# Side-chain swaps in a minibinder against a DUF1896 protein

The target is a DUF1896 domain-containing protein from Bacteroidales.

Target sequence: MIMTDYNVTREEELSFYFLYLKNYLASYQFVGITDTFIKARAELAEETYENARRNGAEVDEAHEMSMAALLDGFRYSDYEIIMDVLEEEFADEVSKELRPFMATHLQSLGIVEDVFEGYDVQENTFISSGKYDDLRCELTGVISIIFSEYGL

Starting binder sequence: NKKKEEIKEEFSEFKKQLLKLMIKLHEYKKKKDDNGDDDDDDEEELEELIEELEELDEEFQEFSDENEGNKKMKHLKPAIKRYIKRAKKLQ

Here is the predicted structure of the unmutated complex.
Amino acid sequence: MIMTDYNVTREEELSFYFLYLKNYLASYQFVGITDTFIKARAELAEETYENARRNGAEVDEAHEMSMAALLDGFRYSDYEIIMDVLEEEFADEVSKELRPFMATHLQSLGIVEDVFEGYDVQENTFISSGKYDDLRCELTGVISIIFSEYGL
Amino acid sequence: NKKKEEIKEEFSEFKKQLLKLMIKLHEYKKKKDDNGDDDDDDEEELEELIEELEELDEEFQEFSDENEGNKKMKHLKPAIKRYIKRAKKLQ
């Protein structure tokens, strides 16, 4: 059942956005985000949905706008980018079942943190400027170096 | 098969040496971030690390050029150069 259409109260909509963002942030390992922040963002998403509907947007369009407001600034996670590199470049070395554990581990390593510090993955031009490709290339090289110590 | 194994071993040795230098640079950066810019002895340490990285980069570029077609060597070439550029920004 889609909770955005019928028979939901404002409290239930806020609970949906709150839990969605909280689970999203945990799944993609964004750290340092408080429940207070998540609640404020959920309220913004709910307000965005209602305003879009008042202005004549269809349900699907209003939902897209609310989700964009909810997830603003979390377009790419370092974890997700590492997972993409493991899947594309290291599929033979790390099984699908082990990739989440390996990505979490790699994200915690100082030399990998240093790579990510050189990029703003949330900027609007991250893909179009070629920086995403540069980051993926650098990660592939750095992860290859790390894996040599693991016997991979 | 035998030449392919020798290349894999030499590539592994490059990666080990690079990893040691990358760890040293990370430790330098963490020390500098924790203490700020008030230790003059750190400047000489960083210069030595950059020189070692640059020497290894030159050796790897020659090795990599002899082994065109290796996808991971191709990714490592620019990664090393970006790492050196990052290290020089700490100066």
């Amino acid at each position: 059942m889609i909770m955005t259409d019928y028979n939901v109260t404002r409290e239930e909509e806020l609970s949906f956005y709150f839990l969605y963002l909280k689970n999203y942030l945990a799944s993609y390992q964004f750290v340092g985000i408080t429940d207070t922040f998540i609640k404020a963002r959920a309220e913004l998403a709910e307000e965005t949905y209602e305003n879009a509907r008042r202005n004549g947007a269809e349900v699907d369009e209003a939902h897209e706008m609310s989700m964009a407001a909810l997830l603003d600034g979390f377009r790419y996670s370092d974890y997700e980018i590492i997972m993409d590199v493991l899947e594309e470049e290291f599929a033979d070395e790390v099984s699908k079942e082990l990739r989440p554990f390996m990505a979490t581990h790699l994200q915690s390593l100082g030399i990998v943190e240093d790579v990510f510090e050189g990029y703003d993955v949330q900027e609007n031009t991250f893909i179009s400027s070629g920086k995403y490709d540069d980051l993926r290339c650098e990660l592939t090289g750095v992860i290859s170096i790390i894996f040599s110590e693991y016997g991979l | 098969n035998k030449k392919k194994e020798e290349i894999k071993e030499e590539f592994s040795e490059f990666k080990k040496q690079l990893l040691k230098l990358m760890i040293k640079l990370h430790e330098y950066k963490k020390k500098k971030d924790d203490n700020g810019d008030d230790d003059d002895d750190d400047e000489e340490e960083l210069e030595e690390l950059i020189e070692e990285l640059e020497e290894l980069d030159e050796e790897f570029q020659e090795f990599s050029d002899e082994n065109e077609g290796n996808k991971k060597m191709k990714h490592l070439k620019p990664a090393i150069k970006r790492y050196i550029k990052r290290a020089k920004k700490l100066q």

All structures and binding changes described here are computed predictions, and none has been confirmed by measurement.

## R86K

What is the predicted effect of R86K on binding? Binding is impaired. In the binder's third helix, Arg86 lies against target Asp114 and Val115 and forms a salt bridge with target Glu138. With lysine there, the binder has no reliable modelled position on the target. The positive charge survives the swap, so the site may need arginine's longer reach and broad guanidinium group. Arg86 stays.

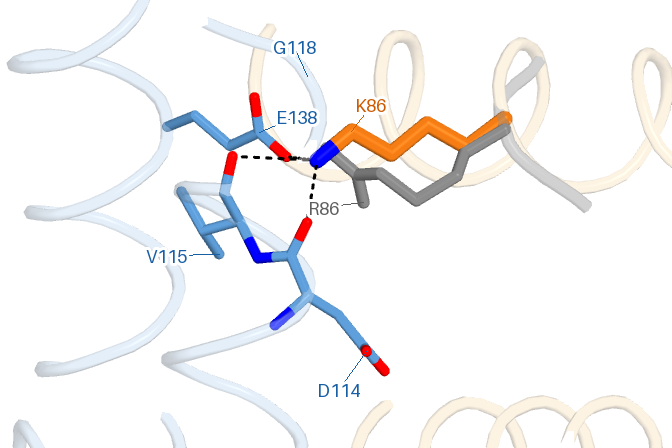
R86K near target Asp114, Val115, Gly118 and Glu138, with the old side chain gray, the new one orange and target residues blue. Only one of the repeated predictions is pictured each time, with dashes for its possible hydrogen bonds; the text goes by what most predictions agree on, which may be fewer bonds.

## D37G

Does predicted binding rise after D37G? No, it stays flat. Binder position 37 lies in a loop and makes no lasting contact with the target as either aspartate or glycine. Removing a charge here appears to matter little, and the swap is not kept.

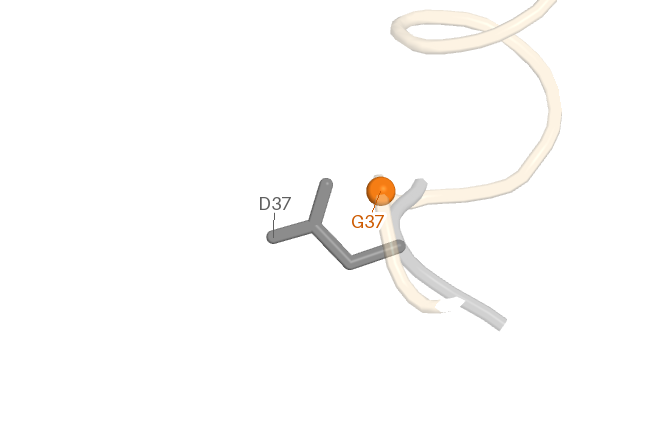
D37G, with no target residue near enough to be drawn.

## A79V

Is A79V expected to improve binding to the target? Yes. Ala79, in the binder's third helix, touches target Glu138, whereas valine settles against target Gly141 and Val142. Glycine has no side chain and leaves room on a helix surface, which valine's branched, nonpolar group probably fills better than alanine's methyl. Binder Leu76 loses its own contact with Gly141, but this mutant still becomes the parent sequence, the best design so far and the basis for further swaps.

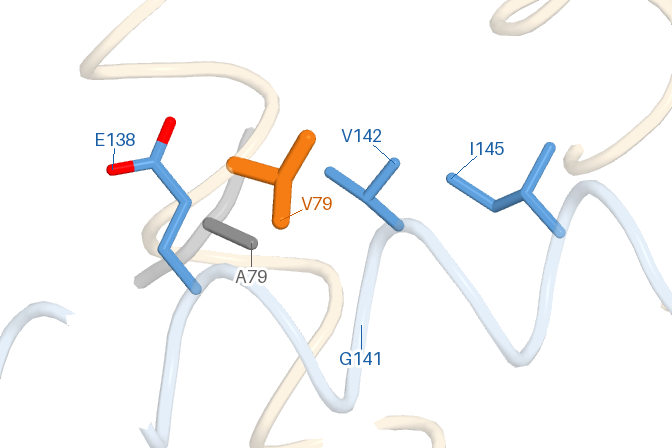
A79V beside target Glu138, Gly141, Val142 and Ile145.

## L19H

Is the L19H mutant predicted to be a worse binder than the parent sequence? No, it binds about the same. Leu19, in the binder's first helix, rests on target Ile145 and Glu149, and histidine reaches the same residues. A site bordered by both nonpolar and acidic side chains can evidently accept a polar ring of roughly leucine's size. With no clear gain, Leu19 remains.

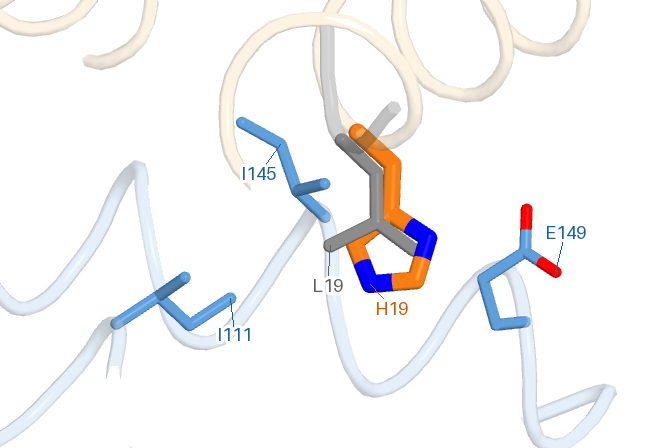
L19H beside target Ile111, Ile145 and Glu149.

## V79H

How does V79H affect predicted binding? It impairs it severely. Binder Val79 fits against target Gly141 and Val142, but the histidine mutant cannot be placed on the target with confidence. There are no dependable new contacts to compare, though a rigid, polar ring is plausibly too bulky for a spot so close to the target's backbone. Val79 is retained.

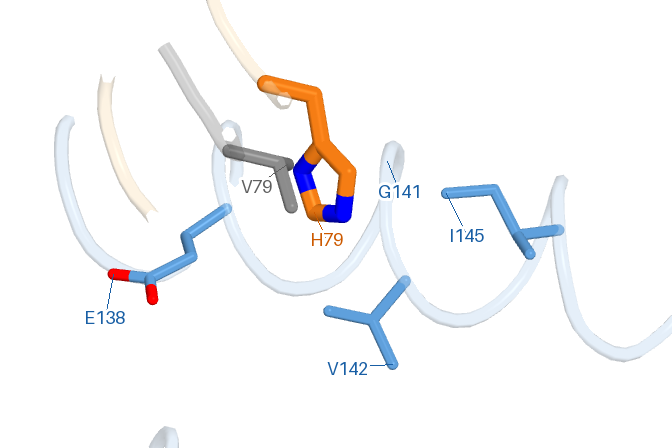
V79H near target Glu138, Gly141, Val142 and Ile145.

## L19S

Does computed binding strengthen after L19S? No, it falls. Serine at binder position 19 makes a hydrogen bond to target Glu149 but gives up leucine's packing against that residue and Ile145. Since histidine preserves the packing and is tolerated, the likely problem is serine's small size. The hydrogen bond does not seem to repay the lost surface, and leucine stays.

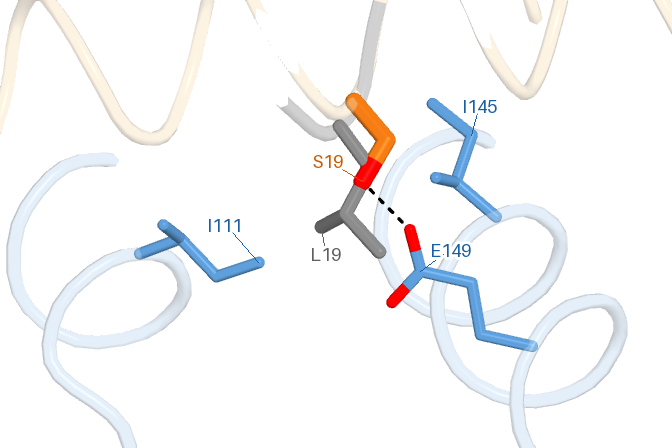
L19S beside target Ile111, Ile145 and Glu149.

## K15F

Does K15F improve modelled binding? No, it makes binding worse. Lys15, in the binder's first helix, lies along target Ile145 and Ser148, as does the phenylalanine that replaces it. Elsewhere, binder Arg82 gains a hydrogen bond to the backbone of target Gly118. These contacts do not explain the decline, although a stiff aromatic ring may suit this partly polar patch less well than a flexible chain with a polar tip. The swap is dropped.

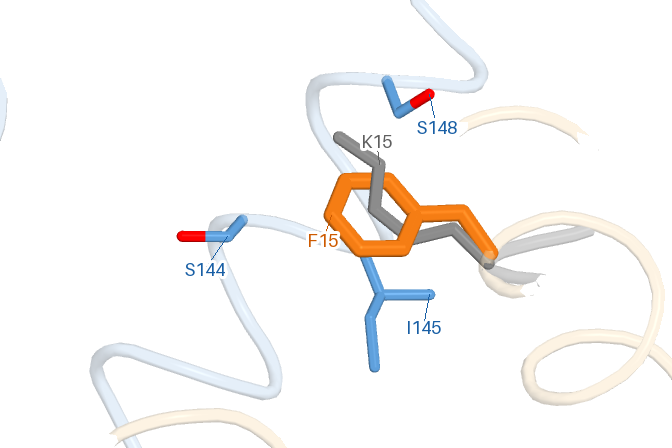
K15F beside target Ser144, Ile145 and Ser148.

## I23L

Is the binder expected to bind less well with I23L than without it? No, it binds better. Position 23, in the binder's first helix, only grazes target Ile111 before and after, so the contacts offer no explanation. Leucine generally favors helices more than isoleucine does and might steady this segment. The mutant becomes the parent sequence, carrying A79V + I23L.

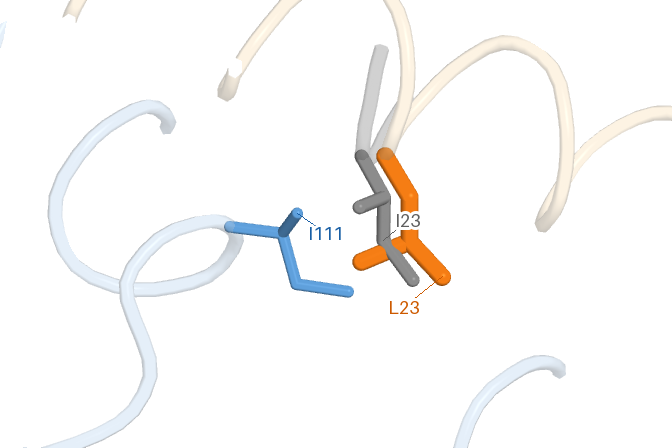
I23L near target Ile111.

## V79L

What happens to predicted binding with V79L? It weakens. In the current parent sequence, Val79 touches target Glu138, Gly141 and Val142. Leucine keeps Gly141 and Val142 but loses Glu138, and binder Met22 comes away from target Ile145. The longer side chain may nudge the helices apart. Together with the alanine and histidine results, this suggests a space that valine fills and larger residues overfill, so Val79 stays.

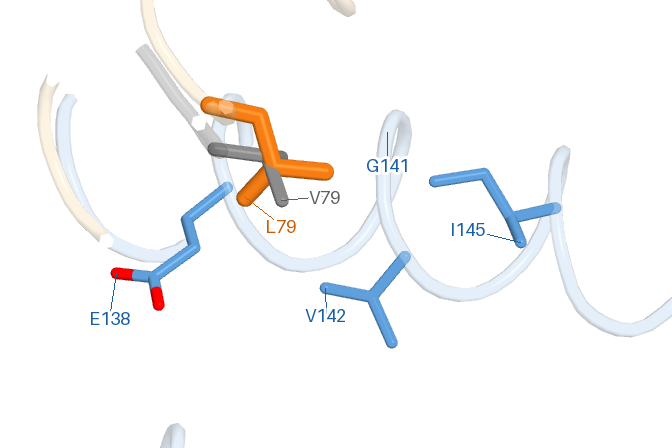
V79L beside target Glu138, Gly141, Val142 and Ile145.

## K15Q

Is binding predicted to rise after K15Q? Yes, it rises. Where binder Lys15 simply rests on target Ile145 and Ser148, glutamine forms a hydrogen bond with Ser148. Its neutral amide is a good partner for a hydroxyl, an interaction phenylalanine cannot supply, and this may account for the gain. Binder Pro78 also picks up contact with target Cys137, while binder Met22 and Val79 lose touch with target Ile145 and Glu138, respectively. K15Q joins the parent sequence.

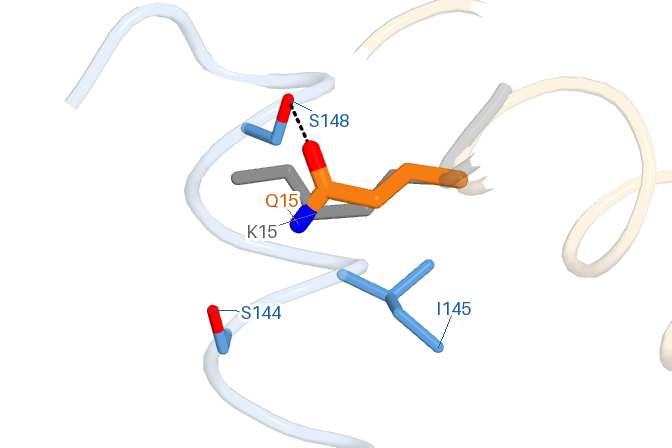
K15Q beside target Ser144, Ile145 and Ser148.

## P78V

Does P78V improve computed binding to the target? Yes. Pro78, in the binder's third helix, touches target Cys137, and valine extends that packing to Glu138. Valine also restores the backbone NH that proline lacks, which could make the helix more regular.

The changes spread across the interface. Binder Gln15 gains a hydrogen bond to target Ser144, and binder Met22 returns to target Ile145. Meanwhile, binder Lys72 loses its salt bridge with target Glu93, and binder Arg82 loses a hydrogen bond to target Tyr119. The benefit may therefore reflect a better overall fit as well as local packing. P78V is carried forward.

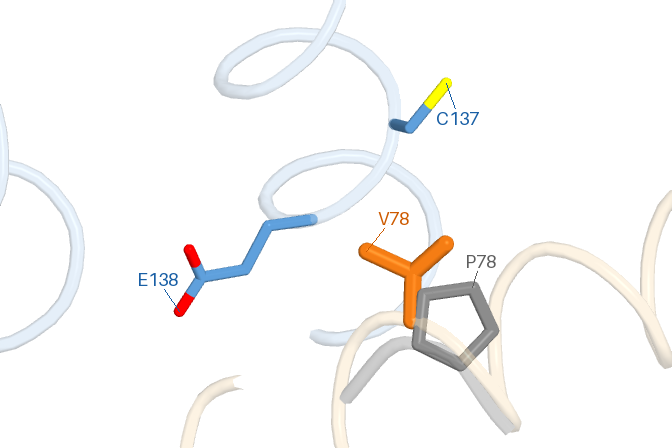
P78V beside target Cys137 and Glu138.

## K16R

Does the K16R mutant bind worse than the parent sequence in the model? No, it binds about the same. Lys16, in the binder's first helix, has no persistent target contact, and arginine just brushes target Glu149. The opposite charges form no steady salt bridge, which may be why little changes. Lys16 remains.

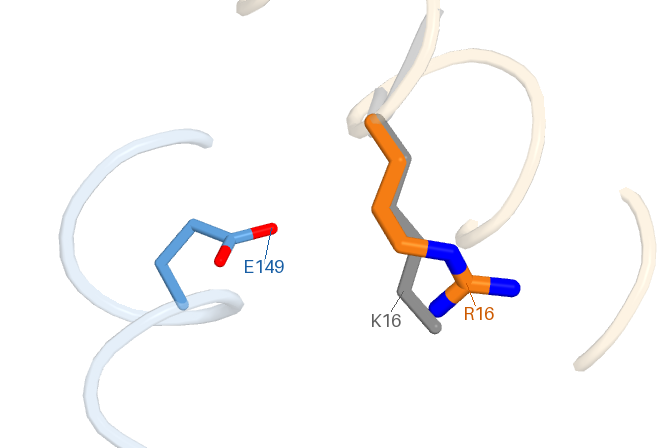
K16R near target Glu149.

## S12K

What does S12K do to expected binding? It leaves it essentially unchanged. Position 12, in the binder's first helix, skims target Ser148 as either serine or lysine. The added length and charge find no new partner at this fringe of the interface, and the swap is not adopted.

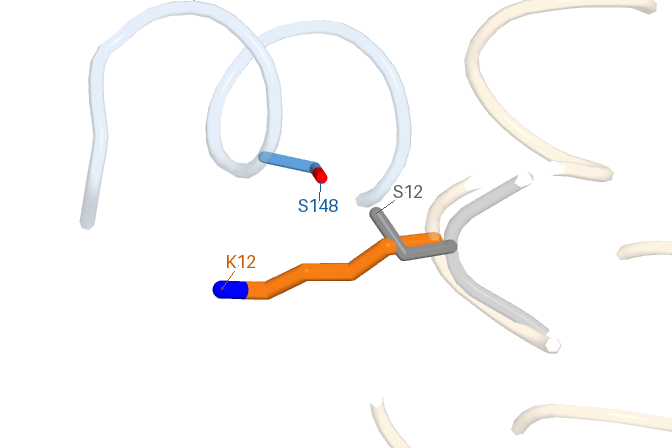
S12K near target Ser148.

## L76K

Does modelled binding increase after L76K? No, it falls. Leu76, in the binder's third helix, packs against target Ile145. Lysine keeps that contact and adds a hydrogen bond to target Ser144, but binder Gln15 loses both its bond to Ser144 and its contact with Ile145. Lysine seems to displace a useful neighbor while bringing charge next to a nonpolar patch. Leu76 is kept.

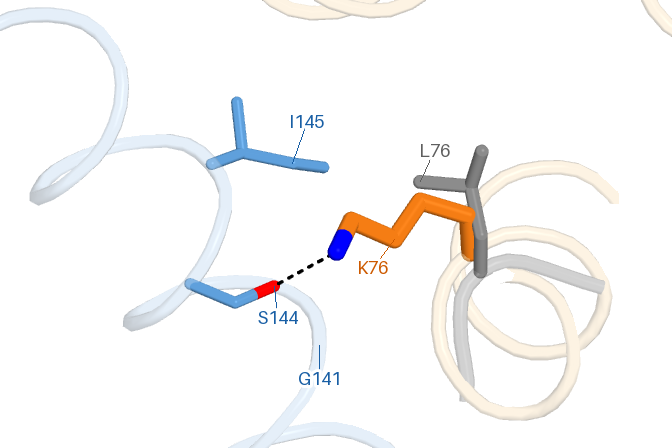
L76K beside target Gly141, Ser144 and Ile145.

## K71H

Is K71H predicted to improve binding? No, it is roughly neutral. Lys71, in the binder's third helix, forms a salt bridge with target Glu89, whereas histidine makes no stable target contact. The bridge apparently contributes little, as is common for charge pairs exposed to water. The parent sequence keeps Lys71.

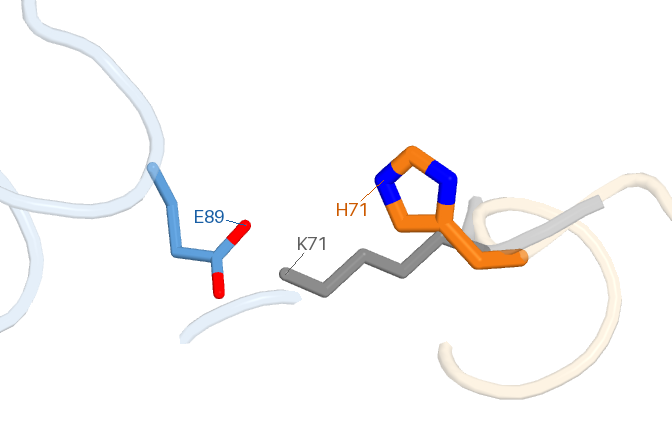
K71H near target Glu89.

## What this target wants from a binder

The best design carries K15Q + I23L + P78V + A79V. It is predicted to bind far better than the starting binder, and its interface is modelled with confidence.

Final binder sequence: NKKKEEIKEEFSEFQKQLLKLMLKLHEYKKKKDDNGDDDDDDEEELEELIEELEELDEEFQEFSDENEGNKKMKHLKVVIKRYIKRAKKLQ

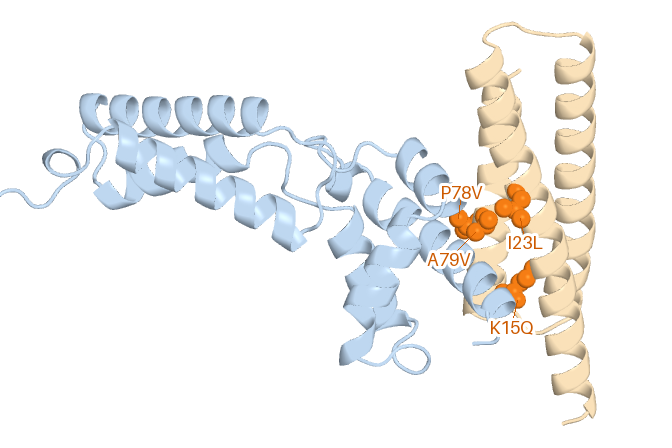
The whole final complex, with the target pale blue, the binder pale orange and side chains that differ from the start shown as orange spheres.

The predictions favor close, largely nonpolar packing along the target helix running from Cys137 to Glu149. Binder Leu18, Leu19, Met22 and Leu76 gather around target Ile145, with Met22 also reaching target Ile111 and Val142. Binder position 79 does best with a compact valine over target Gly141, and position 78 prefers valine to proline. Position 19 needs enough bulk to cover Ile145, which either leucine or histidine provides. Leucine is favored over isoleucine at binder position 23, for reasons the contacts leave open.

Around this core, the predictions favor glutamine at binder position 15, bonding to target Ser144 and Ser148, and arginine at 86, paired with target Glu138. Binder Arg82 also pairs with Glu138, His75 rests on target Cys137 and Thr140, His26 bonds to target Asp114, and Lys29 pairs with target Asp114 and Glu117, though no swap tests these residues. The swaps at binder positions 12, 16, 37 and 71 make little difference.

The predictions argue against residues larger than valine at binder position 79, a small serine at 19, phenylalanine at 15, and lysine at 76 or 86. They favor a new hydrogen bond only when the surrounding fit largely survives it.